Target, a four helix bundle protein from Bacteroidota: MEFLREKTVNFSLRIIKLTHFLNKKNEYILSKQILRSATSIGANLAESKYAESKADLIHKYHISLKEANETDYWLELIYKAEYISEKQYKSLIKDHHEIRKILVTSLIKMKKLRNQKSYS

Starting nanobody binder, numbered sequentially along the chain: QVQLVESGGGLVQAGGSLRLSCAASGFTSEDTAMAWFRRAPGKEREFVAYIIEISGEIEYTDSVKGRFTISRDHAKNTVSLQMNSLRPEDTAVYYCAKYYVTGEGETIYWGQGTRVTVSA

Modelled complex:
Amino acid sequence: MEFLREKTVNFSLRIIKLTHFLNKKNEYILSKQILRSATSIGANLAESKYAESKADLIHKYHISLKEANETDYWLELIYKAEYISEKQYKSLIKDHHEIRKILVTSLIKMKKLRNQKSYS
Amino acid sequence: QVQLVESGGGLVQAGGSLRLSCAASGFTSEDTAMAWFRRAPGKEREFVAYIIEISGEIEYTDSVKGRFTISRDHAKNTVSLQMNSLRPEDTAVYYCAKYYVTGEGETIYWGQGTRVTVSA
């Protein structure tokens, strides 16, 4: 939890800097989209600290994963539209994919895959 | 179309070894865990092992720890279960499973199974 929270905060700060960079190039639409989705990853995880049940915790992680997948799309689009260099893209996507990896792994472990039944 | 095909089952003496293989097709995501389950005569399907694709994390049920090894071949899109020091109580139909998570939920896919018989 604390390690993942730190990673999402740091990634959000990098995306905020990206939005300033995009704004200097007169790009305001994609920058708003990625700002919303990227910061939502961490925001939903912050709410999970106050989760009232295991199901609520899992739900918050699913929402965060959904926002992470959307962020992946916006970042790729920003790169392919040539607003950022390959070096900038690879650096950002590396941090983003580390967060995605933790979210996916956490969800699989929380859902107790080892207890799954074919008839349930 | 998602398909899981197990192979490698058969008859073996107690103390022997078998290697099971599961070929997966139709999957395009790494947001998965590959797992082995087994169903012994007269019993419910039970968990044996899983490997989480994106993280490489592995879990085993207690009764097989130190005897069974799960492994993943990314190039061939297969998962294997090396079974050593086999016991008559390992006799079962072994099923491959793929657990897939998304931002909205999860899905589990099952193979048709491969029979393992361990004679005393």
């Amino acid at each position: 939890m604390e390690f993942l929270r730190e990673k999402t905060v740091n990634f959000s700060l990098r995306i905020i800097k990206l939005t300033h960079f995009l704004n200097k190039k007169n790009e305001y639409i994609l920058s708003k989209q990625i700002l919303r989705s990227a910061t939502s990853i961490g925001a939903n995880l912050a709410e999970s600290k106050y989760a009232e049940s295991k199901a609520d915790l899992i739900h918050k992680y699913h929402i965060s994963l959904k926002e992470a997948n959307e962020t992946d799309y916006w970042l790729e689009l920003i790169y392919k539209a040539e607003y950022i260099s390959e070096k900038q893209y690879k650096s950002l996507i590396k941090d983003h994919h580390e967060i995605r990896k933790i979210l996916v792994t956490s969800l699989i472990k929380m859902k107790k895959l080892r207890n799954q039944k074919s008839y349930s | 179309q998602v398909q899981l095909v197990e192979s490698g089952g058969g008859l073996v003496q107690a103390g022997g070894s078998l290697r099971l293989s599961c070929a997966a097709s139709g999957f395009t995501s790494e947001d998965t865990a590959m797992a082995w389950f087994r169903r012994a005569p007269g019993k419910e399907r039970e968990f044996v092992a899983y490997i989480i694709e994106i993280s490489g994390e592995i879990e085993y049920t207690d009764s097989v720890k130190g005897r069974f090894t799960i492994s993943r071949d990314h190039a061939k899109n297969t998962v294997s279960l090396q079974m050593n020091s086999l016991r008559p109580e390992d006799t079962a139909v072994y099923y491959c499973a793929k657990y897939y998570v998304t931002g909205e939920g999860e899905t589990i896919y099952w193979g048709q199974g491969t029979r393992v018989t361990v004679s005393a």

All structures and outcomes here rest on computed predictions of the interface, not on measurements.

## Variant 1: Y50D

Binder Y50, in CDR2, lay against target L113 and was changed to aspartate. Predicted affinity fell, and the starting design remained the parent sequence. D50 formed a salt bridge with target R114, while binder E59 lost its own bridge to that arginine and binder Y99 lost contact with target K111. Despite some added packing elsewhere, the mutation probably gave up a hydrophobic contact merely to exchange one ion pair for another.

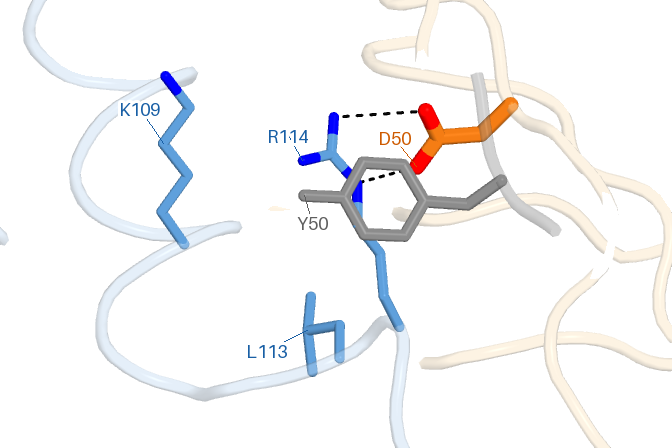
Y50D, with the old side chain in gray, the new one in orange, and target K109, L113 and R114 in blue. These views use one predicted model apiece and draw its polar contacts as dashes; the discussion ignores those that don't recur across predictions.

## Variant 2: D31W and I108M

In CDR1, D31 paired with target R100 and touched target V104; in CDR3, binder I108 rested on target Q116. Mutating both gave a predicted loss, and the pair was set aside. W31 contacted the same two residues without the salt bridge, and M108 still met target Q116. The missing charge pair was a plausible cause, although this variant could not separate the mutations.

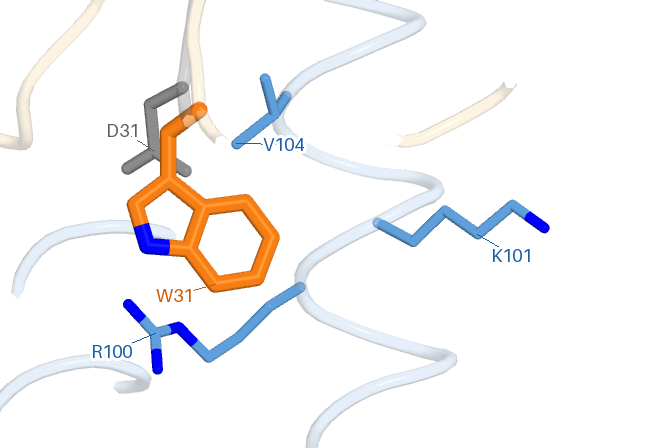
D31W beside target R100, K101 and V104.

## Variant 3: I52Q

Glutamine replaced I52, a CDR2 residue in contact with target I108. The mutation was expected to reduce affinity greatly and was dropped. The binder could no longer be placed reliably, leaving its new contacts unknown. A polar amide was probably a poor partner for the target's isoleucine, which offers no side-chain hydrogen bonds to repay the loss of water.

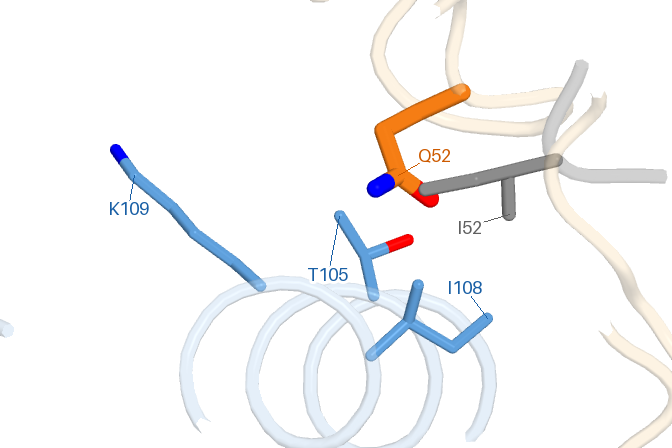
I52Q near target T105, I108 and K109.

## Variant 4: V101T

V101 in CDR3, which also touched target I108, became threonine. A large predicted loss followed, so valine stayed. No dependable binding geometry emerged. Threonine has nearly the shape of valine but carries a hydroxyl in place of one methyl group, which pointed to polarity as the likely problem.

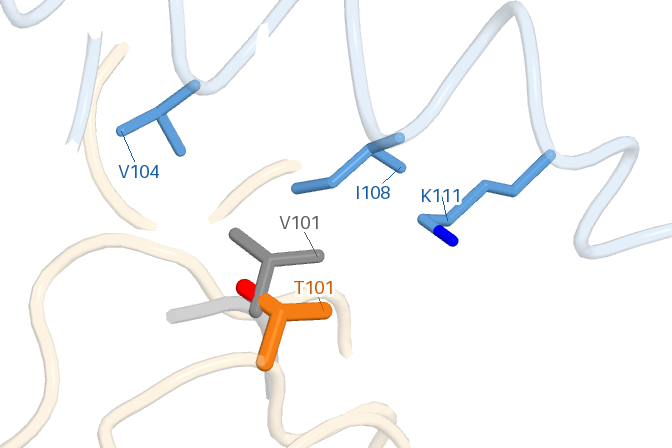
V101T laid onto the parent's pose, with target V104, I108 and K111.

## Variant 5: Y99N

The CDR3 residue Y99 spanned target I108, K111 and L113 before its mutation to asparagine. Predicted affinity fell sharply, and the parent sequence was retained. The modelled complex was too uncertain to interpret, but a short, polar side chain presumably could not cover the nonpolar surface formed by two aliphatic residues and the stem of a lysine.

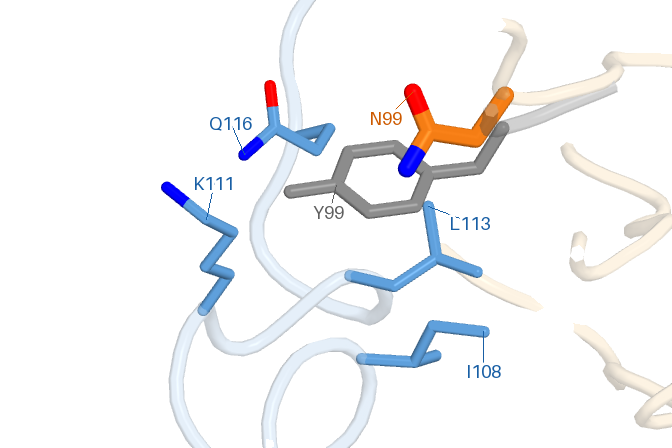
Y99N superposed on the parent's pose, with target I108, K111, L113 and Q116.

## Variant 6: T102S

T102 in CDR3, linked to target H62 by a backbone hydrogen bond, was trimmed to serine. This brought a predicted gain, and the variant became the parent sequence. S102 made the same bond, so the contacts did not explain the difference. Removing a methyl group may have let the loop settle more comfortably.

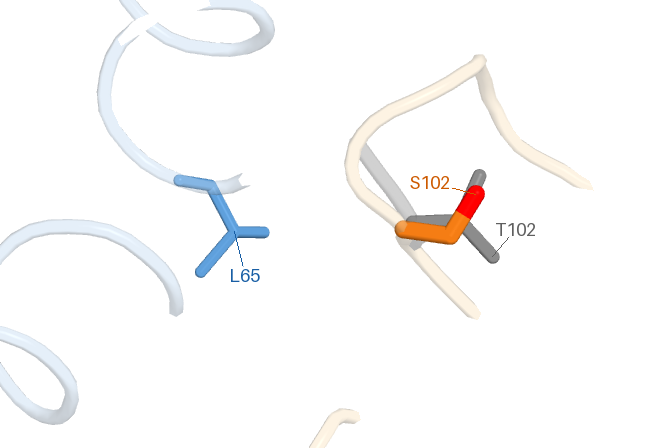
T102S alongside target L65.

## Variant 7: Y99E

Glutamate was substituted for binder Y99, the CDR3 tyrosine covering target I108, K111 and L113. The result was a large predicted loss, and the mutation was not kept. There was no trustworthy pose from which to read contacts. Although an acid could in principle pair with target K111, the result suggested, as Y99N had, that nonpolar coverage mattered more here.

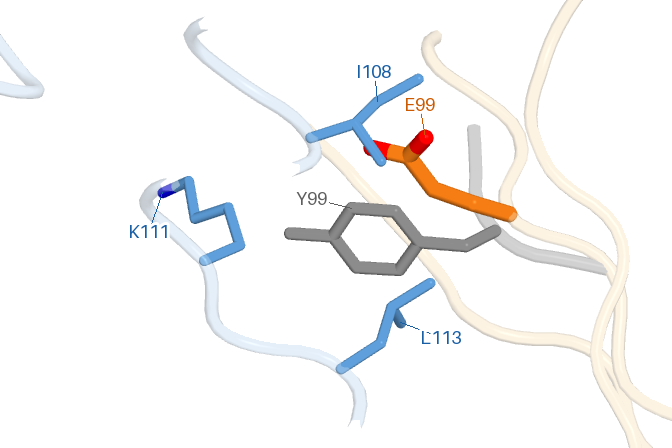
Y99E overlaid on the parent's pose, facing target I108, K111 and L113.

## Variant 8: A33W and I54Y

Aromatic residues replaced A33 in CDR1, which touched target I108, and I54 in CDR2, which lay on target K101 and V104. Together they were expected to reduce affinity severely, and neither was carried forward. The binder's position became uncertain. One or both rings may have been too bulky for a surface already close to the target helix.

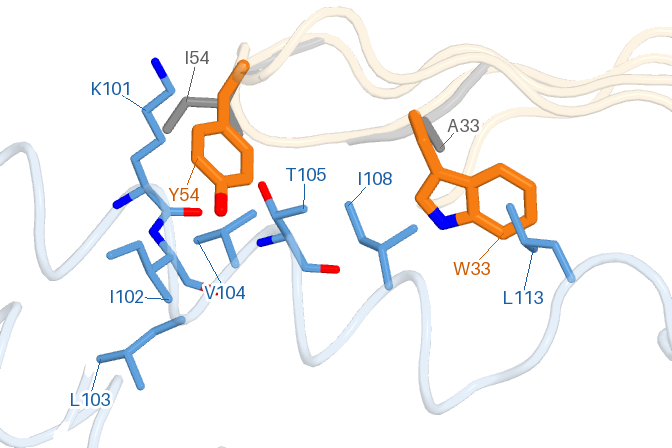
A33W and I54Y laid onto the parent's pose, with target residues including K101, V104, T105 and I108.

## Variant 9: I108M

Binder I108 in CDR3, which only grazed target L113 in the current parent sequence, was changed to methionine on its own. Predicted affinity rose substantially, and I108M joined T102S in the parent sequence.

M108 likewise made little contact with target L113. Nearby, binder E106 exchanged its packing and salt bridge with target K111 for a hydrogen bond to target H62. These changes did not readily explain so large a gain, though an unbranched side chain may have eased the loop's conformation. The result also cast suspicion on D31W in variant 2, with the caveat that the earlier background lacked T102S.

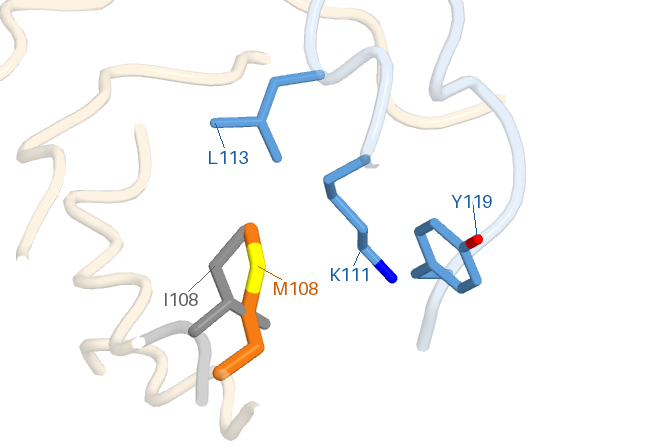
Binder mutation I108M near target K111, L113 and Y119.

## Variant 10: Y50L and I52M

Two CDR2 residues were mutated together: Y50, which met target L113, and I52, which met target I108. The predicted loss was large, and the parent sequence stood. The binder adopted a different pose, with L50 against target V104, T105 and I108, and M52 against target K101 and V104. Since both replacements were hydrophobic, side-chain shape at one or both positions probably helped set the binder's register along the helix.

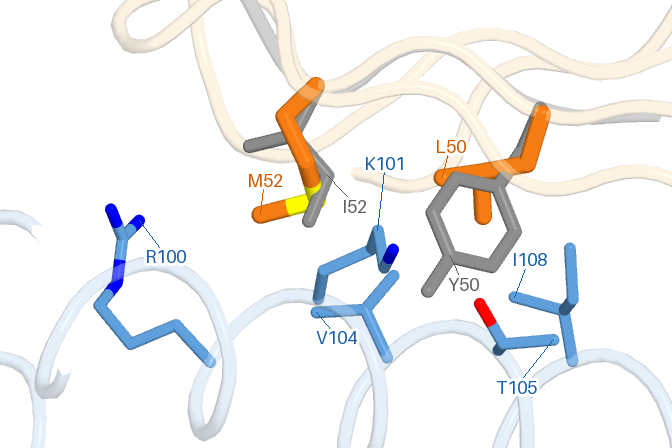
Y50L and I52M with target R100, K101, V104, T105 and I108, the parent laid onto the variant's pose.

## Variant 11: Y99L and E106S

Within CDR3, leucine replaced Y99, which contacted target I108, K111 and L113, and serine replaced E106, which hydrogen-bonded to target H62. The combination was expected to enhance affinity, and both mutations entered the parent sequence.

L99 kept the tyrosine's partners, S106 formed a hydrogen bond with target K111, and binder framework residue R39 gained contact with target S120. Leucine apparently supplied the nonpolar surface that asparagine and glutamate had lacked, so a ring seemed dispensable. The gain itself could not be assigned to either mutation alone.

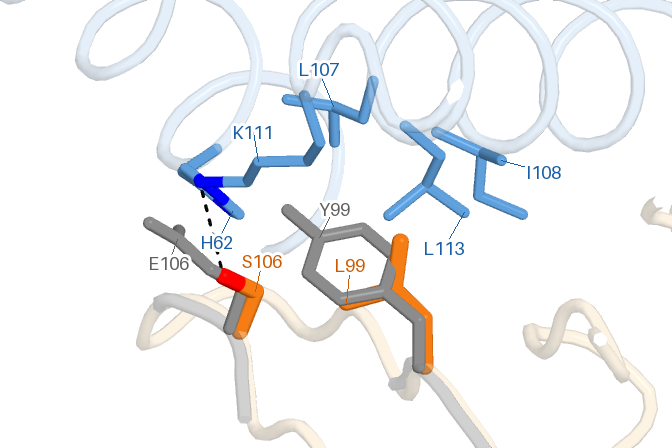
Y99L and E106S among target H62, L107, I108, K111 and L113.

## Variant 12: I52L and V101W

Binder I52 in CDR2 touched target I108, while V101 in CDR3 now sat against target V104, L107 and I108. With leucine and tryptophan in their respective places, predicted affinity fell steeply, and both were discarded. The prediction gave no reliable arrangement of the chains. Tryptophan may have overfilled a site suited to valine, although the altered branching at position 52 could also have contributed.

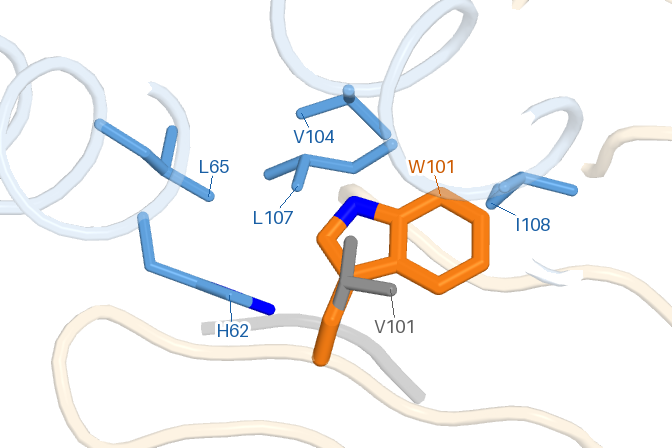
V101W superposed on the parent's pose, with target H62, L65, V104, L107 and I108.

## Variant 13: E59R and S106G

This variant reversed the charge of E59, the CDR2 partner of target R114, and removed the side chain of S106, the CDR3 residue hydrogen-bonded to target K111. It showed a large predicted loss and was not adopted. Its contacts could not be established. Repulsion between arginines was one plausible cause, and a lost hydrogen bond or looser loop at G106 was another.

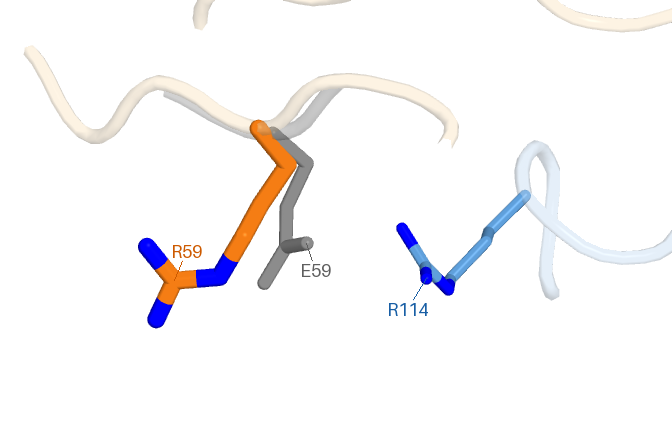
E59R overlaid on the parent's pose, beside target R114.

## Variant 14: Y50H

Histidine took the place of Y50, the CDR2 residue resting on target L113. Predicted affinity dropped markedly, so tyrosine was retained. In a shifted pose, H50 touched target T105 and I108. Binder E30 lost its salt bridge to target R100, and binder R39 and E44 lost their packing against target S120 and K117, respectively. Every replacement tried at position 50 had given up the contact with target L113, suggesting that tyrosine's size and shape helped hold the binder in place.

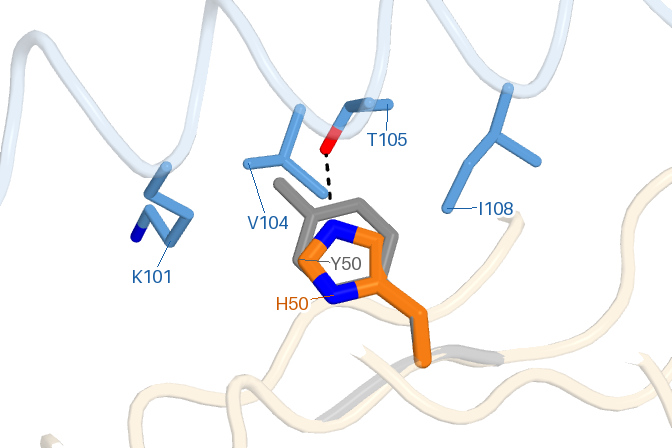
Y50H with target K101, V104, T105 and I108, the parent superposed on the variant's pose.

## Variant 15: V101K

Lysine was introduced at V101, where CDR3 met target V104, L107 and I108. This was expected to reduce affinity greatly, and the parent sequence stayed unchanged. No well-defined complex was obtained. Burying a charge among aliphatic side chains would probably be costly, in keeping with the earlier response to threonine.

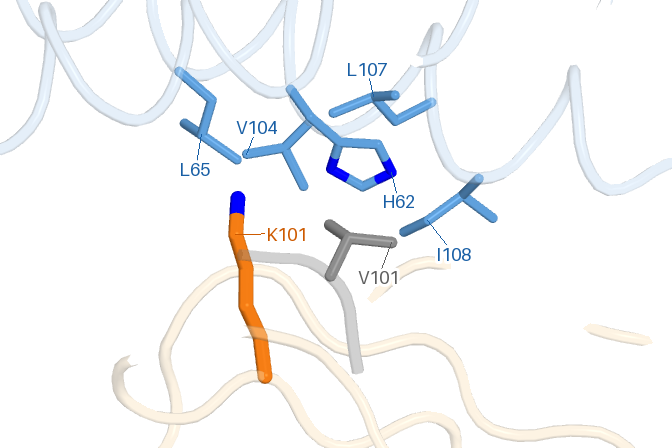
V101K laid onto the parent's pose, near target H62, L65, V104, L107 and I108.

## Variant 16: E57Y

E57 in CDR2, which formed a salt bridge with target K109, was mutated to tyrosine. A large predicted loss left the glutamate in the parent sequence. The variant's placement was unresolved. Removing the charge pair was a likely reason, though the added bulk of the ring could also have mattered.

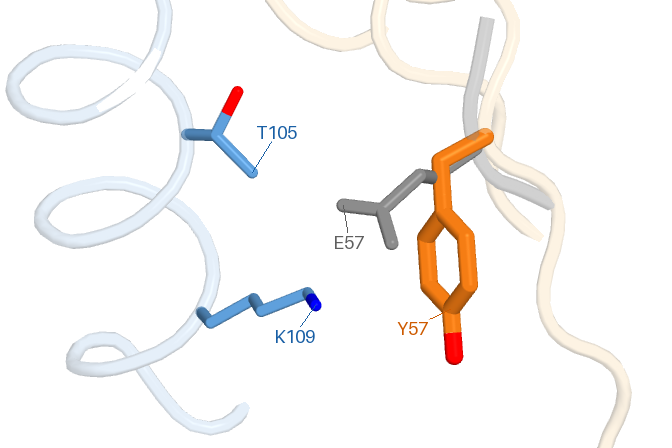
E57Y overlaid on the parent's pose, with target T105 and K109.

## Variant 17: S55K and G105I

S55 in CDR2 lay against target K101 and T105, and G105 in CDR3 only brushed target H62. When they became lysine and isoleucine, predicted affinity fell far below that of the parent sequence, which was kept. The model offered no credible contacts. K55 may have been crowded or repelled near target K101, or binder I105 may have restricted a turn that relied on glycine; the two effects were not separated.

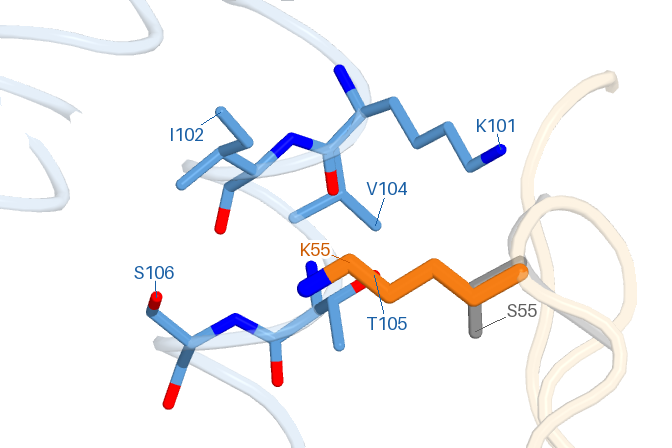
S55K superposed on the parent's pose, with target residues including K101, V104 and T105.

## Variant 18: G103Y

Tyrosine replaced G103, a CDR3 residue in glancing contact with target H62, I63, L65 and K66. The mutation produced a large predicted loss and was rejected. Y103 only skimmed target H62 and K66, while the pose shifted and binder R39 and E44 lost their packing on the target's tail at K117, Y119 and S120. The ring added little contact, and glycine's small size or backbone freedom probably suited the loop better.

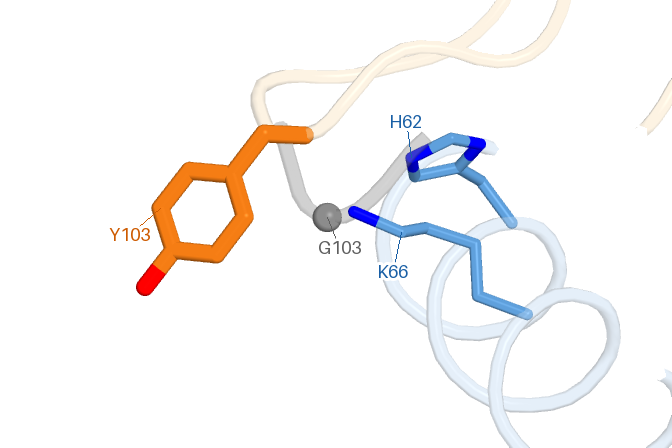
G103Y with target H62 and K66, the parent laid onto the variant's pose.

## The resulting design

Variant 11 was the best overall, combining Y99L, T102S, E106S and I108M, all in CDR3, for a large predicted gain in affinity over the start.

Final sequence: QVQLVESGGGLVQAGGSLRLSCAASGFTSEDTAMAWFRRAPGKEREFVAYIIEISGEIEYTDSVKGRFTISRDHAKNTVSLQMNSLRPEDTAVYYCAKLYVSGEGSTMYWGQGTRVTVSA

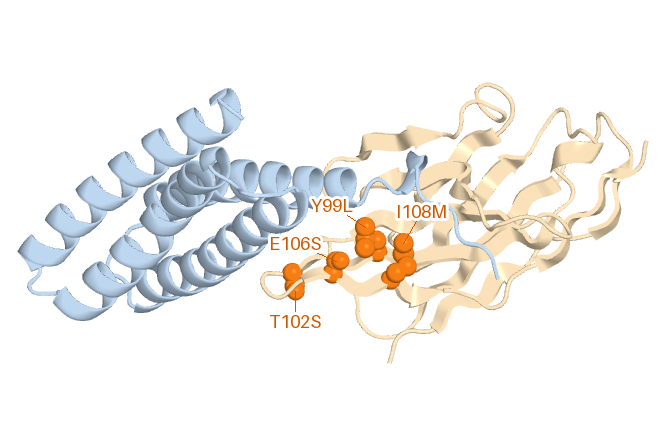
The whole final complex, with the target in pale blue, the binder in pale orange and the side chains that differ from the start as orange spheres.

## What the predictions favored

The predictions favored a closely fitted nonpolar center over target V104, L107, I108 and L113. Binder A33, I52, L99 and V101 converged on target I108, flanked by binder I54 on target V104 and binder Y50 on target L113. Single mutations supported tyrosine at 50, isoleucine at 52, valine at 101 and a sizeable hydrophobic residue at 99.

Around that center, the models favored acidic binder residues facing basic target residues: E30 and D31 with R100, E57 with K109, E59 and D62 with R114, E104 with K66, and E44 with K117. Of these acids, only E57 was mutated alone. The binder framework also contributed, with F37 and F47 against target L113 and R39, E44 and R45 along the target's tail.

In CDR3, serine at 102 and methionine at 108 each brought a predicted gain, while serine at 106 was supported only together with L99. The predictions argued against small polar or charged side chains in the nonpolar center, and against tyrosine at binder 57 or 103. On the weaker evidence of paired mutations, they also favored avoiding bulk at binder 31, 33, 54, 101 and 105, and positive charge at binder 55 and 59, opposite an already basic target surface.